The target was a spore coat protein from Paenibacillus: MTSNQQLQPLTSKELDYIVDCISNETMLAKHCAATAAASQNPAIQQALLGFVKRHEQHLDMLVNSLQTHSSVAPNQPQ

The starting design was an 81-residue minibinder: PSSREKYMIVAEFEAELLRLVEEGKITEDTVRSFLKRLQEYFPEQATEEKIEETLKKVKDGDPDGAVVSIANILLSIYDAI

Modelled complex:
């Protein structure tokens, strides 16, 4: 049984991709929130906050992926 | 395109929608151009029916309703990828 079957270290390319995604998610969520705050239309506010929620959820998954992979490198099952 | 590539494409359309809203540029021409380009990538969500429905809102003097309609199309794309 190989020690890396559950989790594997991120390659440099995979790390760069995730960091870029986190940056893009953060920027877009801030943009959506700012545009929603500037809007006087509740329906537009609700739609744009829908985007914010999706970006925050995706950001959480990306950050958790970094934390999980950065903390795990054992050669033995846990 | 991969799911990652699809995500990046739809995110670019979302950013463009936000710019159009901020600049007050929700018109028949901008909405048609936006949705026809979106349809090239996501024909299952940006259907001809949805495009005409959205354009009708602009033609009827409801640009805010058109924005909501476009946002819902983009959200359905996010749900599908």
């Amino acid at each position: 049984m190989t020690s890396n079957q559950q989790l594997q270290p991120l390659t440099s390319k995979e790390l760069d991709y995730i960091v870029d995604c986190i940056s893009n998610e953060t920027m877009l969520a801030k943009h959506c929130a700012a545009t929603a705050a500037a809007s006087q239309n509740p329906a537009i506010q609700q739609a744009l906050l829908g985007f914010v929620k999706r970006h925050e959820q995706h950001l959480d998954m990306l950050v958790n992926s970094l934390q999980t992979h950065s903390s795990v490198a054992p050669n033995q099952p846990q | 395109p991969s799911s990652r590539e699809k995500y990046m494409i739809v995110a670019e359309f979302e950013a463009e929608l936000l710019r159009l809203v901020e600049e007050g540029k929700i018109t028949e021409d901008t909405v048609r151009s936006f949705l026809k380009r979106l349809q090239e990538y996501f024909p299952e969500q940006a259907t001809e029916e949805k495009i005409e429905e959205t354009l009708k809102k602009v033609k009827d003097g409801d640009p805010d309703g058109a924005v909501v309609s476009i946002a819902n199309i983009l959200l359905s794309i996010y749900d599908a990828i």

The site was mostly helical. The binder's first helix lay along target residues including Glu25, Leu28, His31, Thr35 and His55, while its fourth helix faced Asn41, Ile44, Phe51 and Arg54. All structures and effects on binding were computed predictions, not measurements. Each mutant was built on, and compared with, the best design so far, called the reference. Swapped residues are always the binder's.

The first mutant combined Tyr7 to Phe, Glu14 to Asp and Asp79 to Ser. In helix 1, Tyr7 had hydrogen-bonded to target Glu25, His55 and His58, and Glu14 to His55. In helix 4, Asp79 had formed a salt bridge with target Arg54. Relative to the reference, the mutant was predicted to bind far worse. It could not be placed reliably on the target, and no single swap could be blamed.

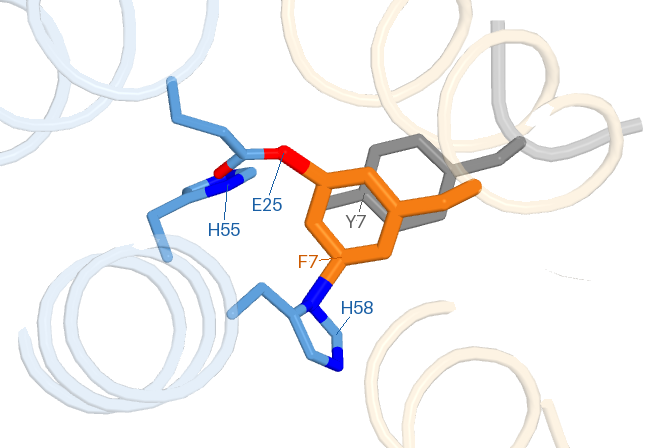
Binder Tyr7 to Phe, with the old side chain gray, the new one orange, and target Glu25, His55 and His58 blue. Dashes in these pictures mark polar contacts in a single prediction; the discussion ignores those that don't recur across predictions.

Leu18 to Asn changed a helix 1 residue nestled among target His31, Cys32, Thr35 and Leu48. The variant showed much poorer predicted binding. Asn only grazed those residues, and binder Glu14 lost contact with target Leu28. A small polar amide probably filled this largely nonpolar hollow poorly.

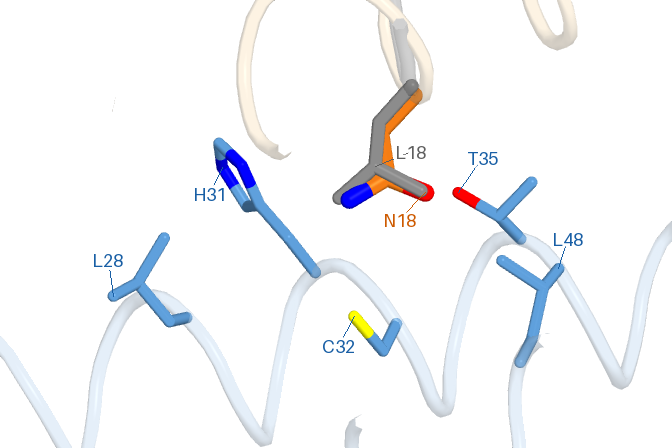
Leu18 to Asn, with target Leu28, His31, Cys32, Thr35 and Leu48.

Tyr7 to Gln replaced the side chain that had hydrogen-bonded to target Glu25, His55 and His58. What it produced was tighter predicted binding, and this mutant became the reference. Gln merely brushed His58, so the contacts did not explain the gain. Hydrogen bonds in a model need not mean that a residue is helping.

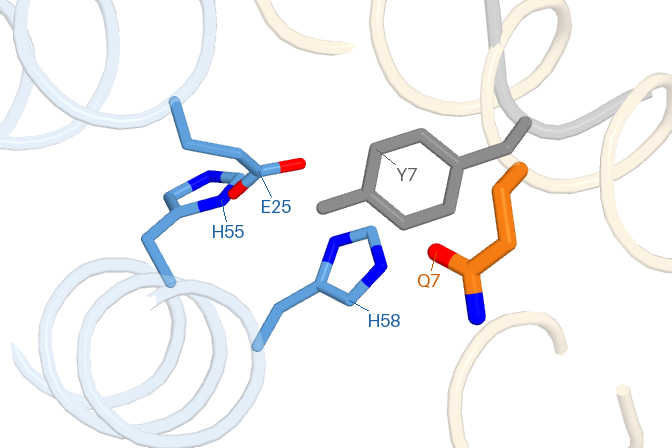
Tyr7 to Gln, with target Glu25, His55 and His58.

Glu14 to Gln removed the charge from a residue that touched target Leu28, Cys32 and Phe51 and hydrogen-bonded to His55. The computed call was strongly unfavorable. Gln kept only the Phe51 contact, suggesting that in this background the amide could not hold the acid's position beside His55.

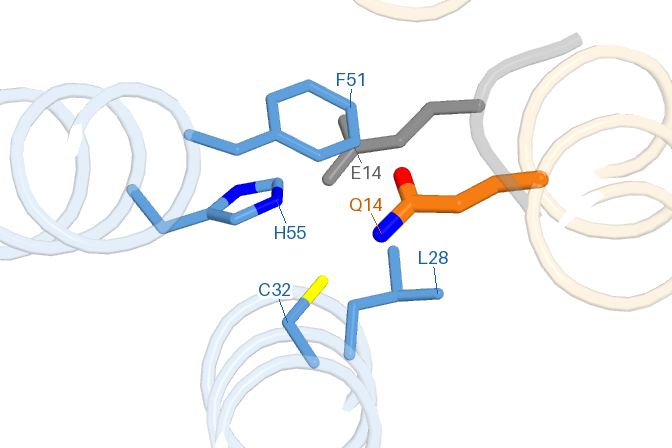
Glu14 to Gln, with target Leu28, Cys32, Phe51 and His55.

Glu14 to Trp put a large ring system into that same space between target Leu28, Cys32, Phe51 and His55. Relative to the reference, it was expected to bind far worse. No dependable bound arrangement emerged. Trp may have been too bulky, and it lacked the acid's hydrogen-bond acceptors.

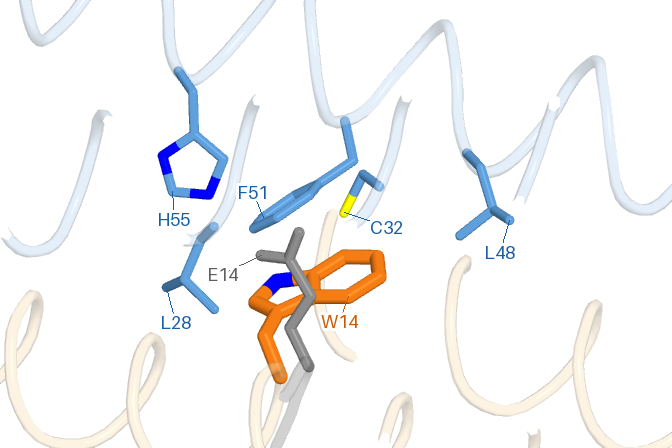
Glu14 to Trp, with target Leu28, Cys32, Leu48, Phe51 and His55.

Asp79 to Glu lengthened the acid paired with target Arg54. The variant showed essentially unchanged predicted binding, and the reference stayed. Glu made no lasting target contact, which suggested that the salt bridge contributed little.

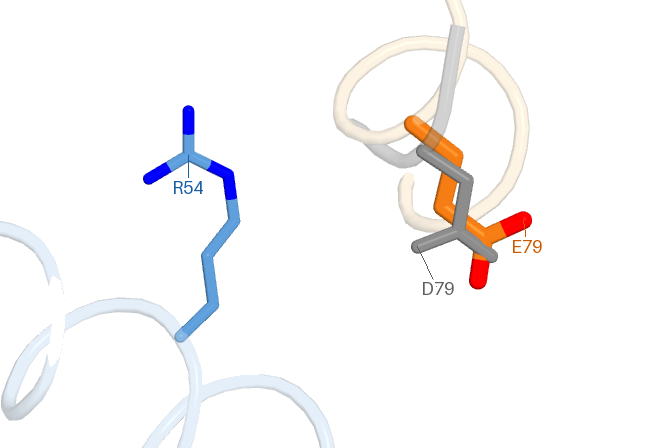
Asp79 to Glu, with target Arg54.

Glu22 to Ser shortened a helix 1 residue that lay against target His31 and Thr35 and hydrogen-bonded to both. What it produced was weaker modelled binding. Ser only skimmed Thr35, and binder Glu14 lost touch with target Cys32. Ser was probably too short to bridge the polar pair.

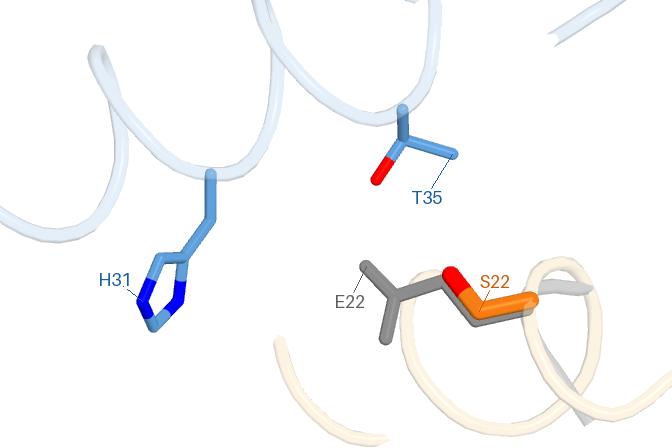
Glu22 to Ser, with target His31 and Thr35.

Ala71 to Trp enlarged a helix 4 residue whose methyl group rested against target Phe51. The prediction was strongly unfavorable, and the binder's placement became uncertain. The helices probably approached too closely here to admit so large a side chain.

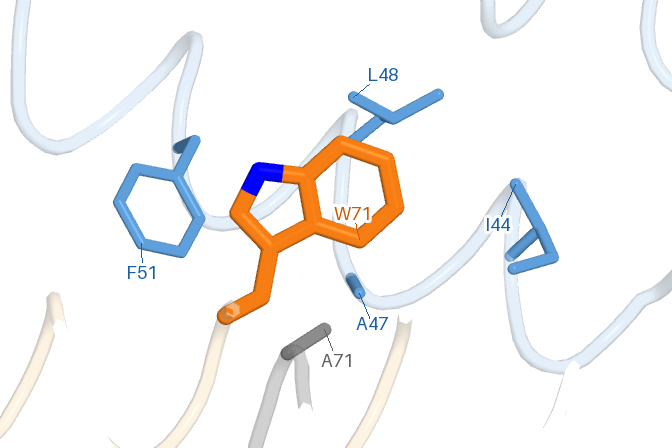
Ala71 to Trp, with target Ile44, Ala47, Leu48 and Phe51.

Leu17 to Ile altered a helix 1 residue in marginal contact with target Phe51. Relative to the reference, it was predicted to bind worse. Ile had no consistent target contact, and binder Glu14 parted from target Cys32. Branching next to the backbone suits helices less well and may have disturbed the local packing.

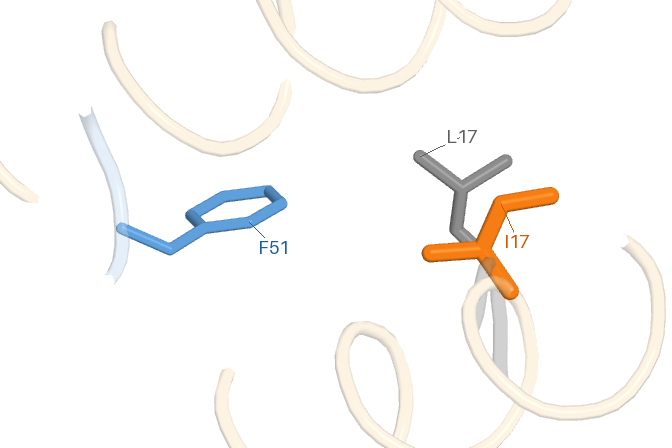
Leu17 to Ile, with target Phe51.

Leu75 to Gln put a polar group in helix 4, where Leu had lain against target Gly50, Phe51 and Arg54. The variant showed better predicted binding and became the reference. Gln stayed against Phe51 while hydrogen-bonding to Arg54 and the backbone of Gly50. Its nonpolar stem and polar tip probably matched this mixed surface, where glycine leaves the backbone accessible.

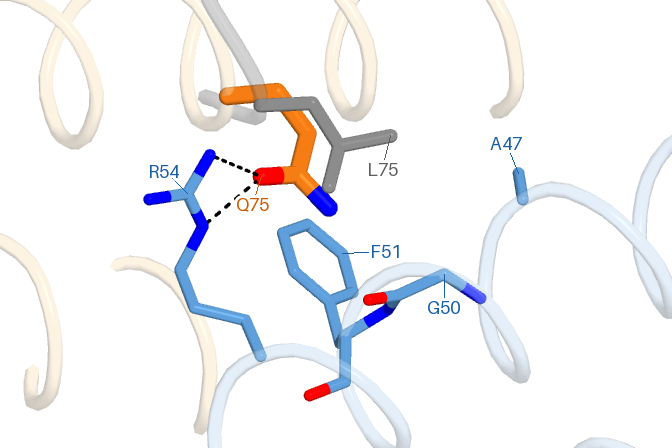
Leu75 to Gln, with target Ala47, Gly50, Phe51 and Arg54.

The next mutant combined Ala11 to Gln, Arg19 to Lys and Glu22 to Asp, all in helix 1. Ala11 had grazed target Leu28, Arg19 had grazed His31, and Glu22 had bonded to His31 and Thr35. Together the swaps produced tighter predicted binding, and all were carried forward. Gln11 leaned on target Leu28 and hydrogen-bonded to Glu25, Lys19 remained peripheral, and Asp22 kept the bonds to His31 and Thr35. The added reach of Gln11 was a plausible contributor, but no swap was tested alone.

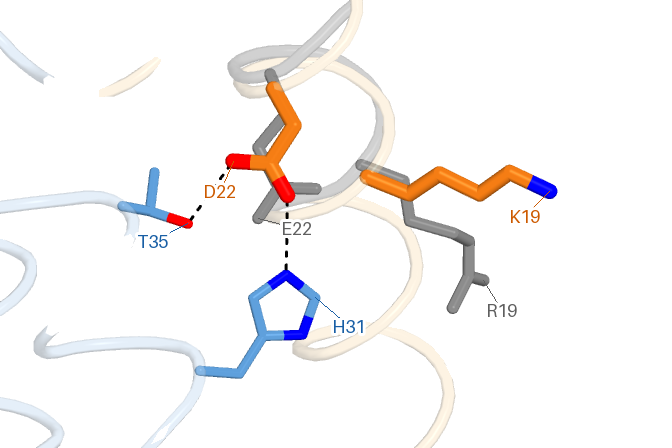
Glu22 to Asp and Arg19 to Lys, with target His31 and Thr35.

Gln11 to Met, Glu14 to Gln and Val68 to Ile came together. On the target, Gln11 had engaged Glu25 and Leu28, Glu14 had met Leu28, Phe51 and His55, and Val68, in helix 4, had touched Ala43 and Ile44. The computed call was neutral, and the reference stayed. Met lay along target Asn24, Glu25 and Leu28, and Ile kept Val's partners. This time Gln14 retained Leu28, Phe51 and the His55 hydrogen bond, so its earlier cost apparently depended on the surrounding sequence.

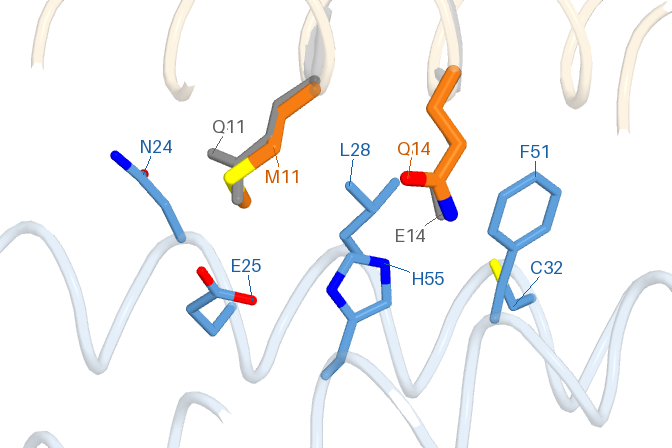
Glu14 to Gln and Gln11 to Met, with target Asn24, Glu25, Leu28, Cys32, Phe51 and His55.

Gln7 to Ser trimmed a residue that only brushed target Glu25 and His58. Relative to the reference, it was predicted to bind about the same, and it was not kept. Ser made no persistent contact, so Gln's light touch probably mattered little.

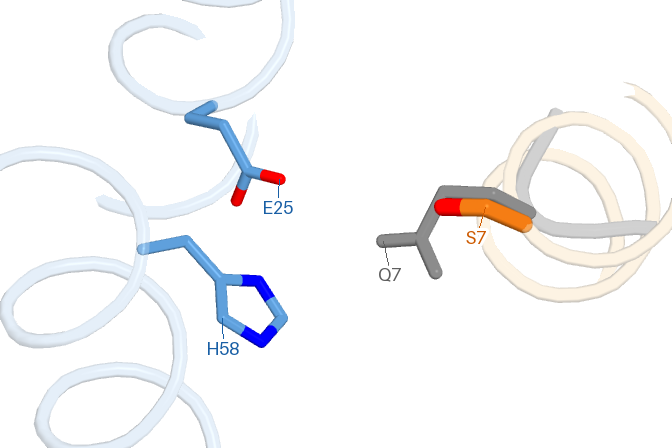
Gln7 to Ser, with target Glu25 and His58.

Another mutant carried Arg4 to Phe, Gln11 to Leu and Asp62 to Asn. Arg4, early in helix 1, had rested on target Tyr17, Gln11 had engaged Glu25 and Leu28, and Asp62 sat in a loop with no regular target partner. The variant showed poorer predicted binding. Phe4 still met Tyr17 and Asn62 stayed unengaged, while Leu11 touched Glu25 and Leu28 without a hydrogen bond. Binder Leu18 lost target Thr35, although binder Gln75 gained packing against Arg54. The missing bond may have mattered, but the neutral mutant with Met11 had lacked it too.

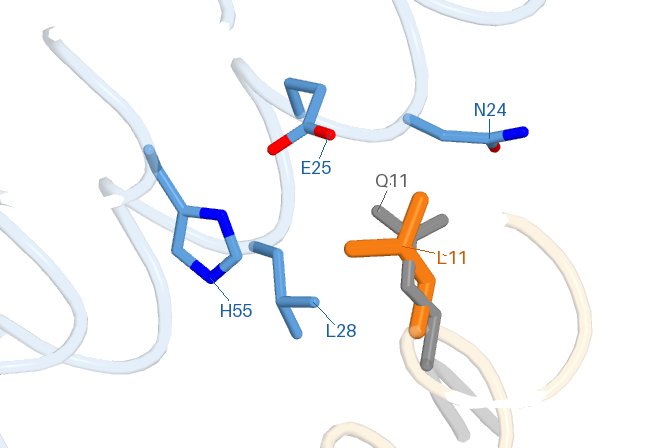
Gln11 to Leu, with target Asn24, Glu25, Leu28 and His55.

Glu14 to Ile, Leu18 to Tyr and Asp79 to Asn changed, respectively, the partner of target His55, the occupant of the hollow by Cys32, and the partner of Arg54. What they produced was much weaker modelled binding. Ile14 touched only target Phe51, Tyr18 lost Thr35 but bonded to His55, and Asn79 hydrogen-bonded to Arg54. Binder Gln75 lost its bond to Gly50, while binder Asp22 and Tyr78 gained packing against Thr35 and His58, respectively. Reshaping the middle of helix 1 was a likely cause, though it was not isolated.

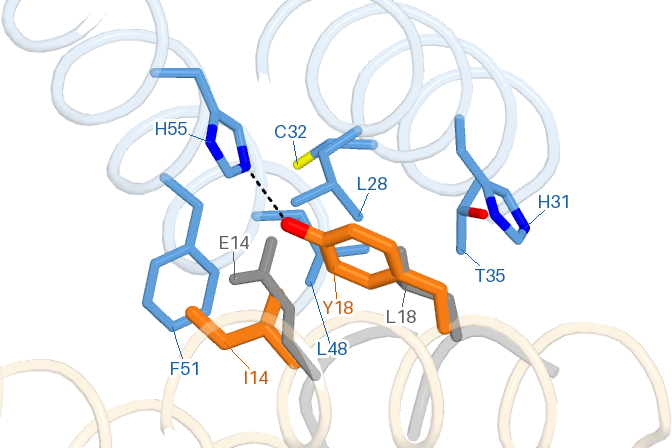
Leu18 to Tyr and Glu14 to Ile, with target Leu28, His31, Cys32, Thr35, Leu48, Phe51 and His55.

Tyr78 to His changed a helix 4 ring lying against target Phe51 and Arg54. The computed call was neutral, and Tyr was retained. His kept both partners, although binder Glu14 lost its packing against target His55. A smaller ring seemed sufficient here.

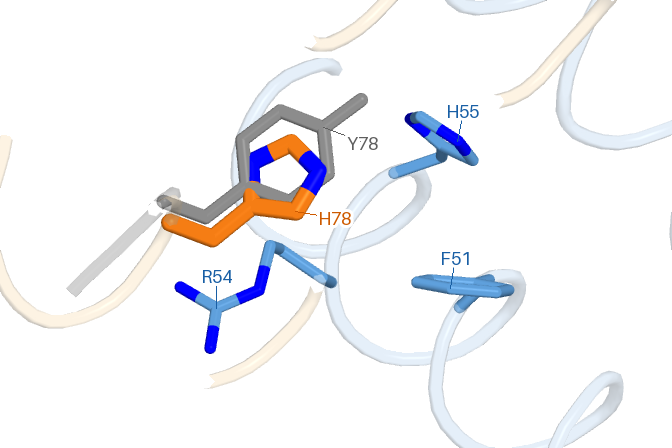
Tyr78 to His, with target Phe51, Arg54 and His55.

Arg4 to Leu, Gln11 to Thr and Lys19 to Arg were made together. On the target, Arg4 had touched Tyr17, Gln11 had engaged Glu25 and Leu28, and Lys19 had skimmed His31. Relative to the reference, the mutant was expected to bind worse. Leu4 and Arg19 made much the same contacts as before, but Thr11 reached only Leu28. Losing Glu25 may have been costly, though the other swaps could not be ruled out.

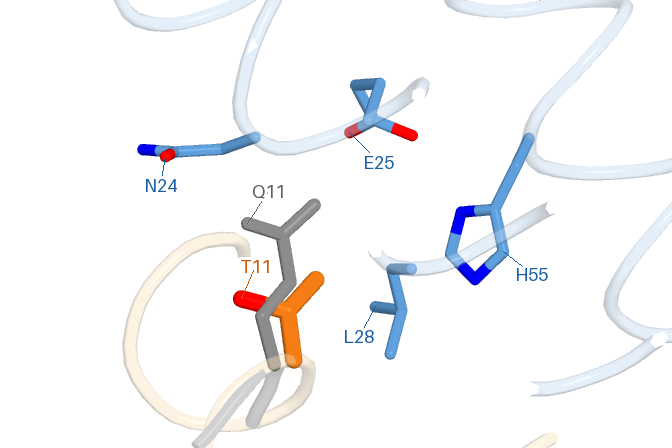
Gln11 to Thr, with target Asn24, Glu25, Leu28 and His55.

Ala15 to Ser, Leu18 to Phe and Val68 to Ala formed another mutant. Ala15, in helix 1, had grazed target Leu28 and His31, Leu18 had filled its hollow, and Val68 had covered Ala43 and Ile44. The variant showed far poorer predicted binding. Ser15 brushed only Leu28, Phe18 traded Thr35 for Phe51, and Ala68 lost Ile44. Target Thr35 also lost its contact with binder Val21 and its hydrogen bond to Asp22. The larger ring may have wedged helix 1 away while the smaller Ala loosened helix 4.

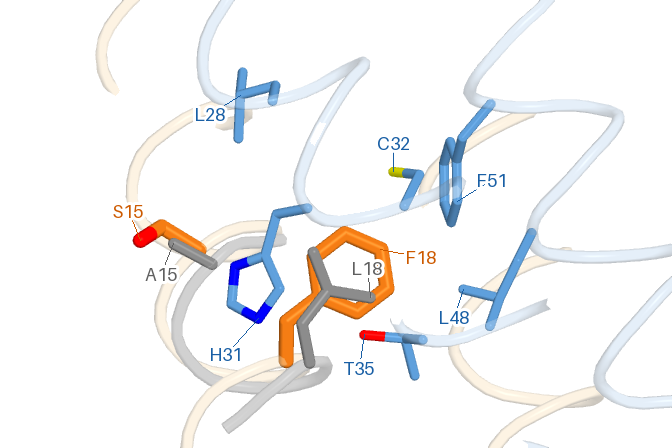
Leu18 to Phe and Ala15 to Ser, with target Leu28, His31, Cys32, Thr35, Leu48 and Phe51.

Arg4 to Lys exchanged the basic residue resting on target Tyr17 for another. What it produced was essentially unaltered predicted binding, so the reference stayed. Lys also lay against Tyr17, probably because either long side chain could cover the ring.

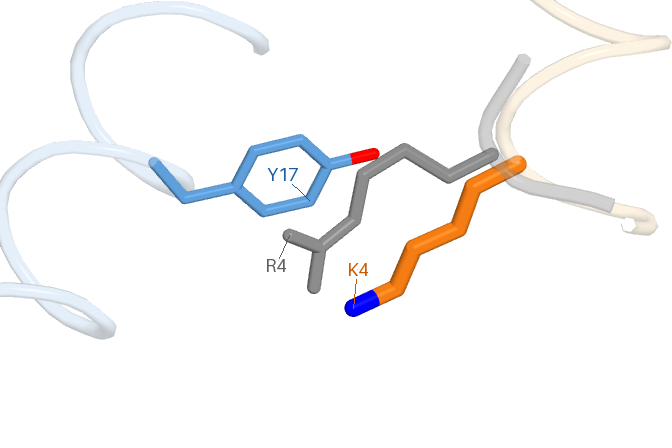
Arg4 to Lys, with target Tyr17.

The best design overall carried Tyr7 to Gln, Ala11 to Gln, Arg19 to Lys, Glu22 to Asp and Leu75 to Gln. Its interface was modelled with confidence, and it was predicted to bind far better than the start.

Its sequence was: PSSREKQMIVQEFEAELLKLVDEGKITEDTVRSFLKRLQEYFPEQATEEKIEETLKKVKDGDPDGAVVSIANILQSIYDAI

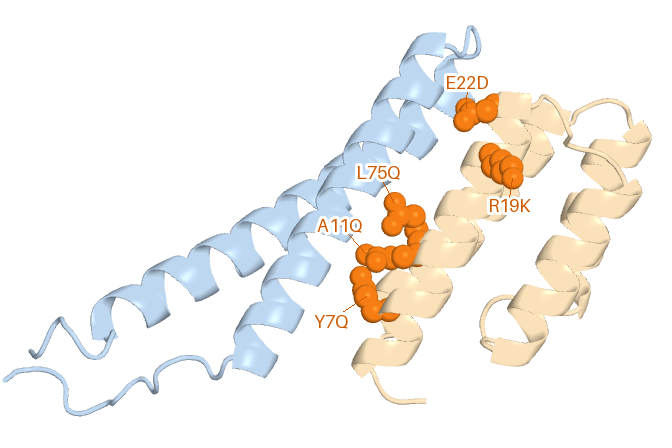
The final complex, with the target pale blue, the binder pale orange, and side chains that differ from the start as orange spheres.

Along binder helix 1, the predictions favored Leu18 in the hollow formed by target His31, Cys32, Thr35 and Leu48, and Glu14 bonded to target His55, with Gln tolerated there in only one combination. They favored an acid at position 22 bridging target His31 and Thr35 and, on evidence from combined swaps, Gln11 reaching target Glu25 across Leu28. At position 7, Gln or Ser was preferable to Tyr.

Along helix 4, they favored a small Ala71 against target Phe51 and a polar Gln75 bonding to target Gly50 and Arg54. Binder Asp64 met target Asn41, while nonpolar Val67, Val68 and Leu74 covered the surface of Ala43, Ile44 and Phe51, though none of these was swapped alone. Binder positions 4, 78 and 79 accepted similar side chains. The changes to avoid were Trp at 14 or 71, Ile at 17, Asn at 18, Ser at 22 and, judging from combined mutants, aromatic rings at 18.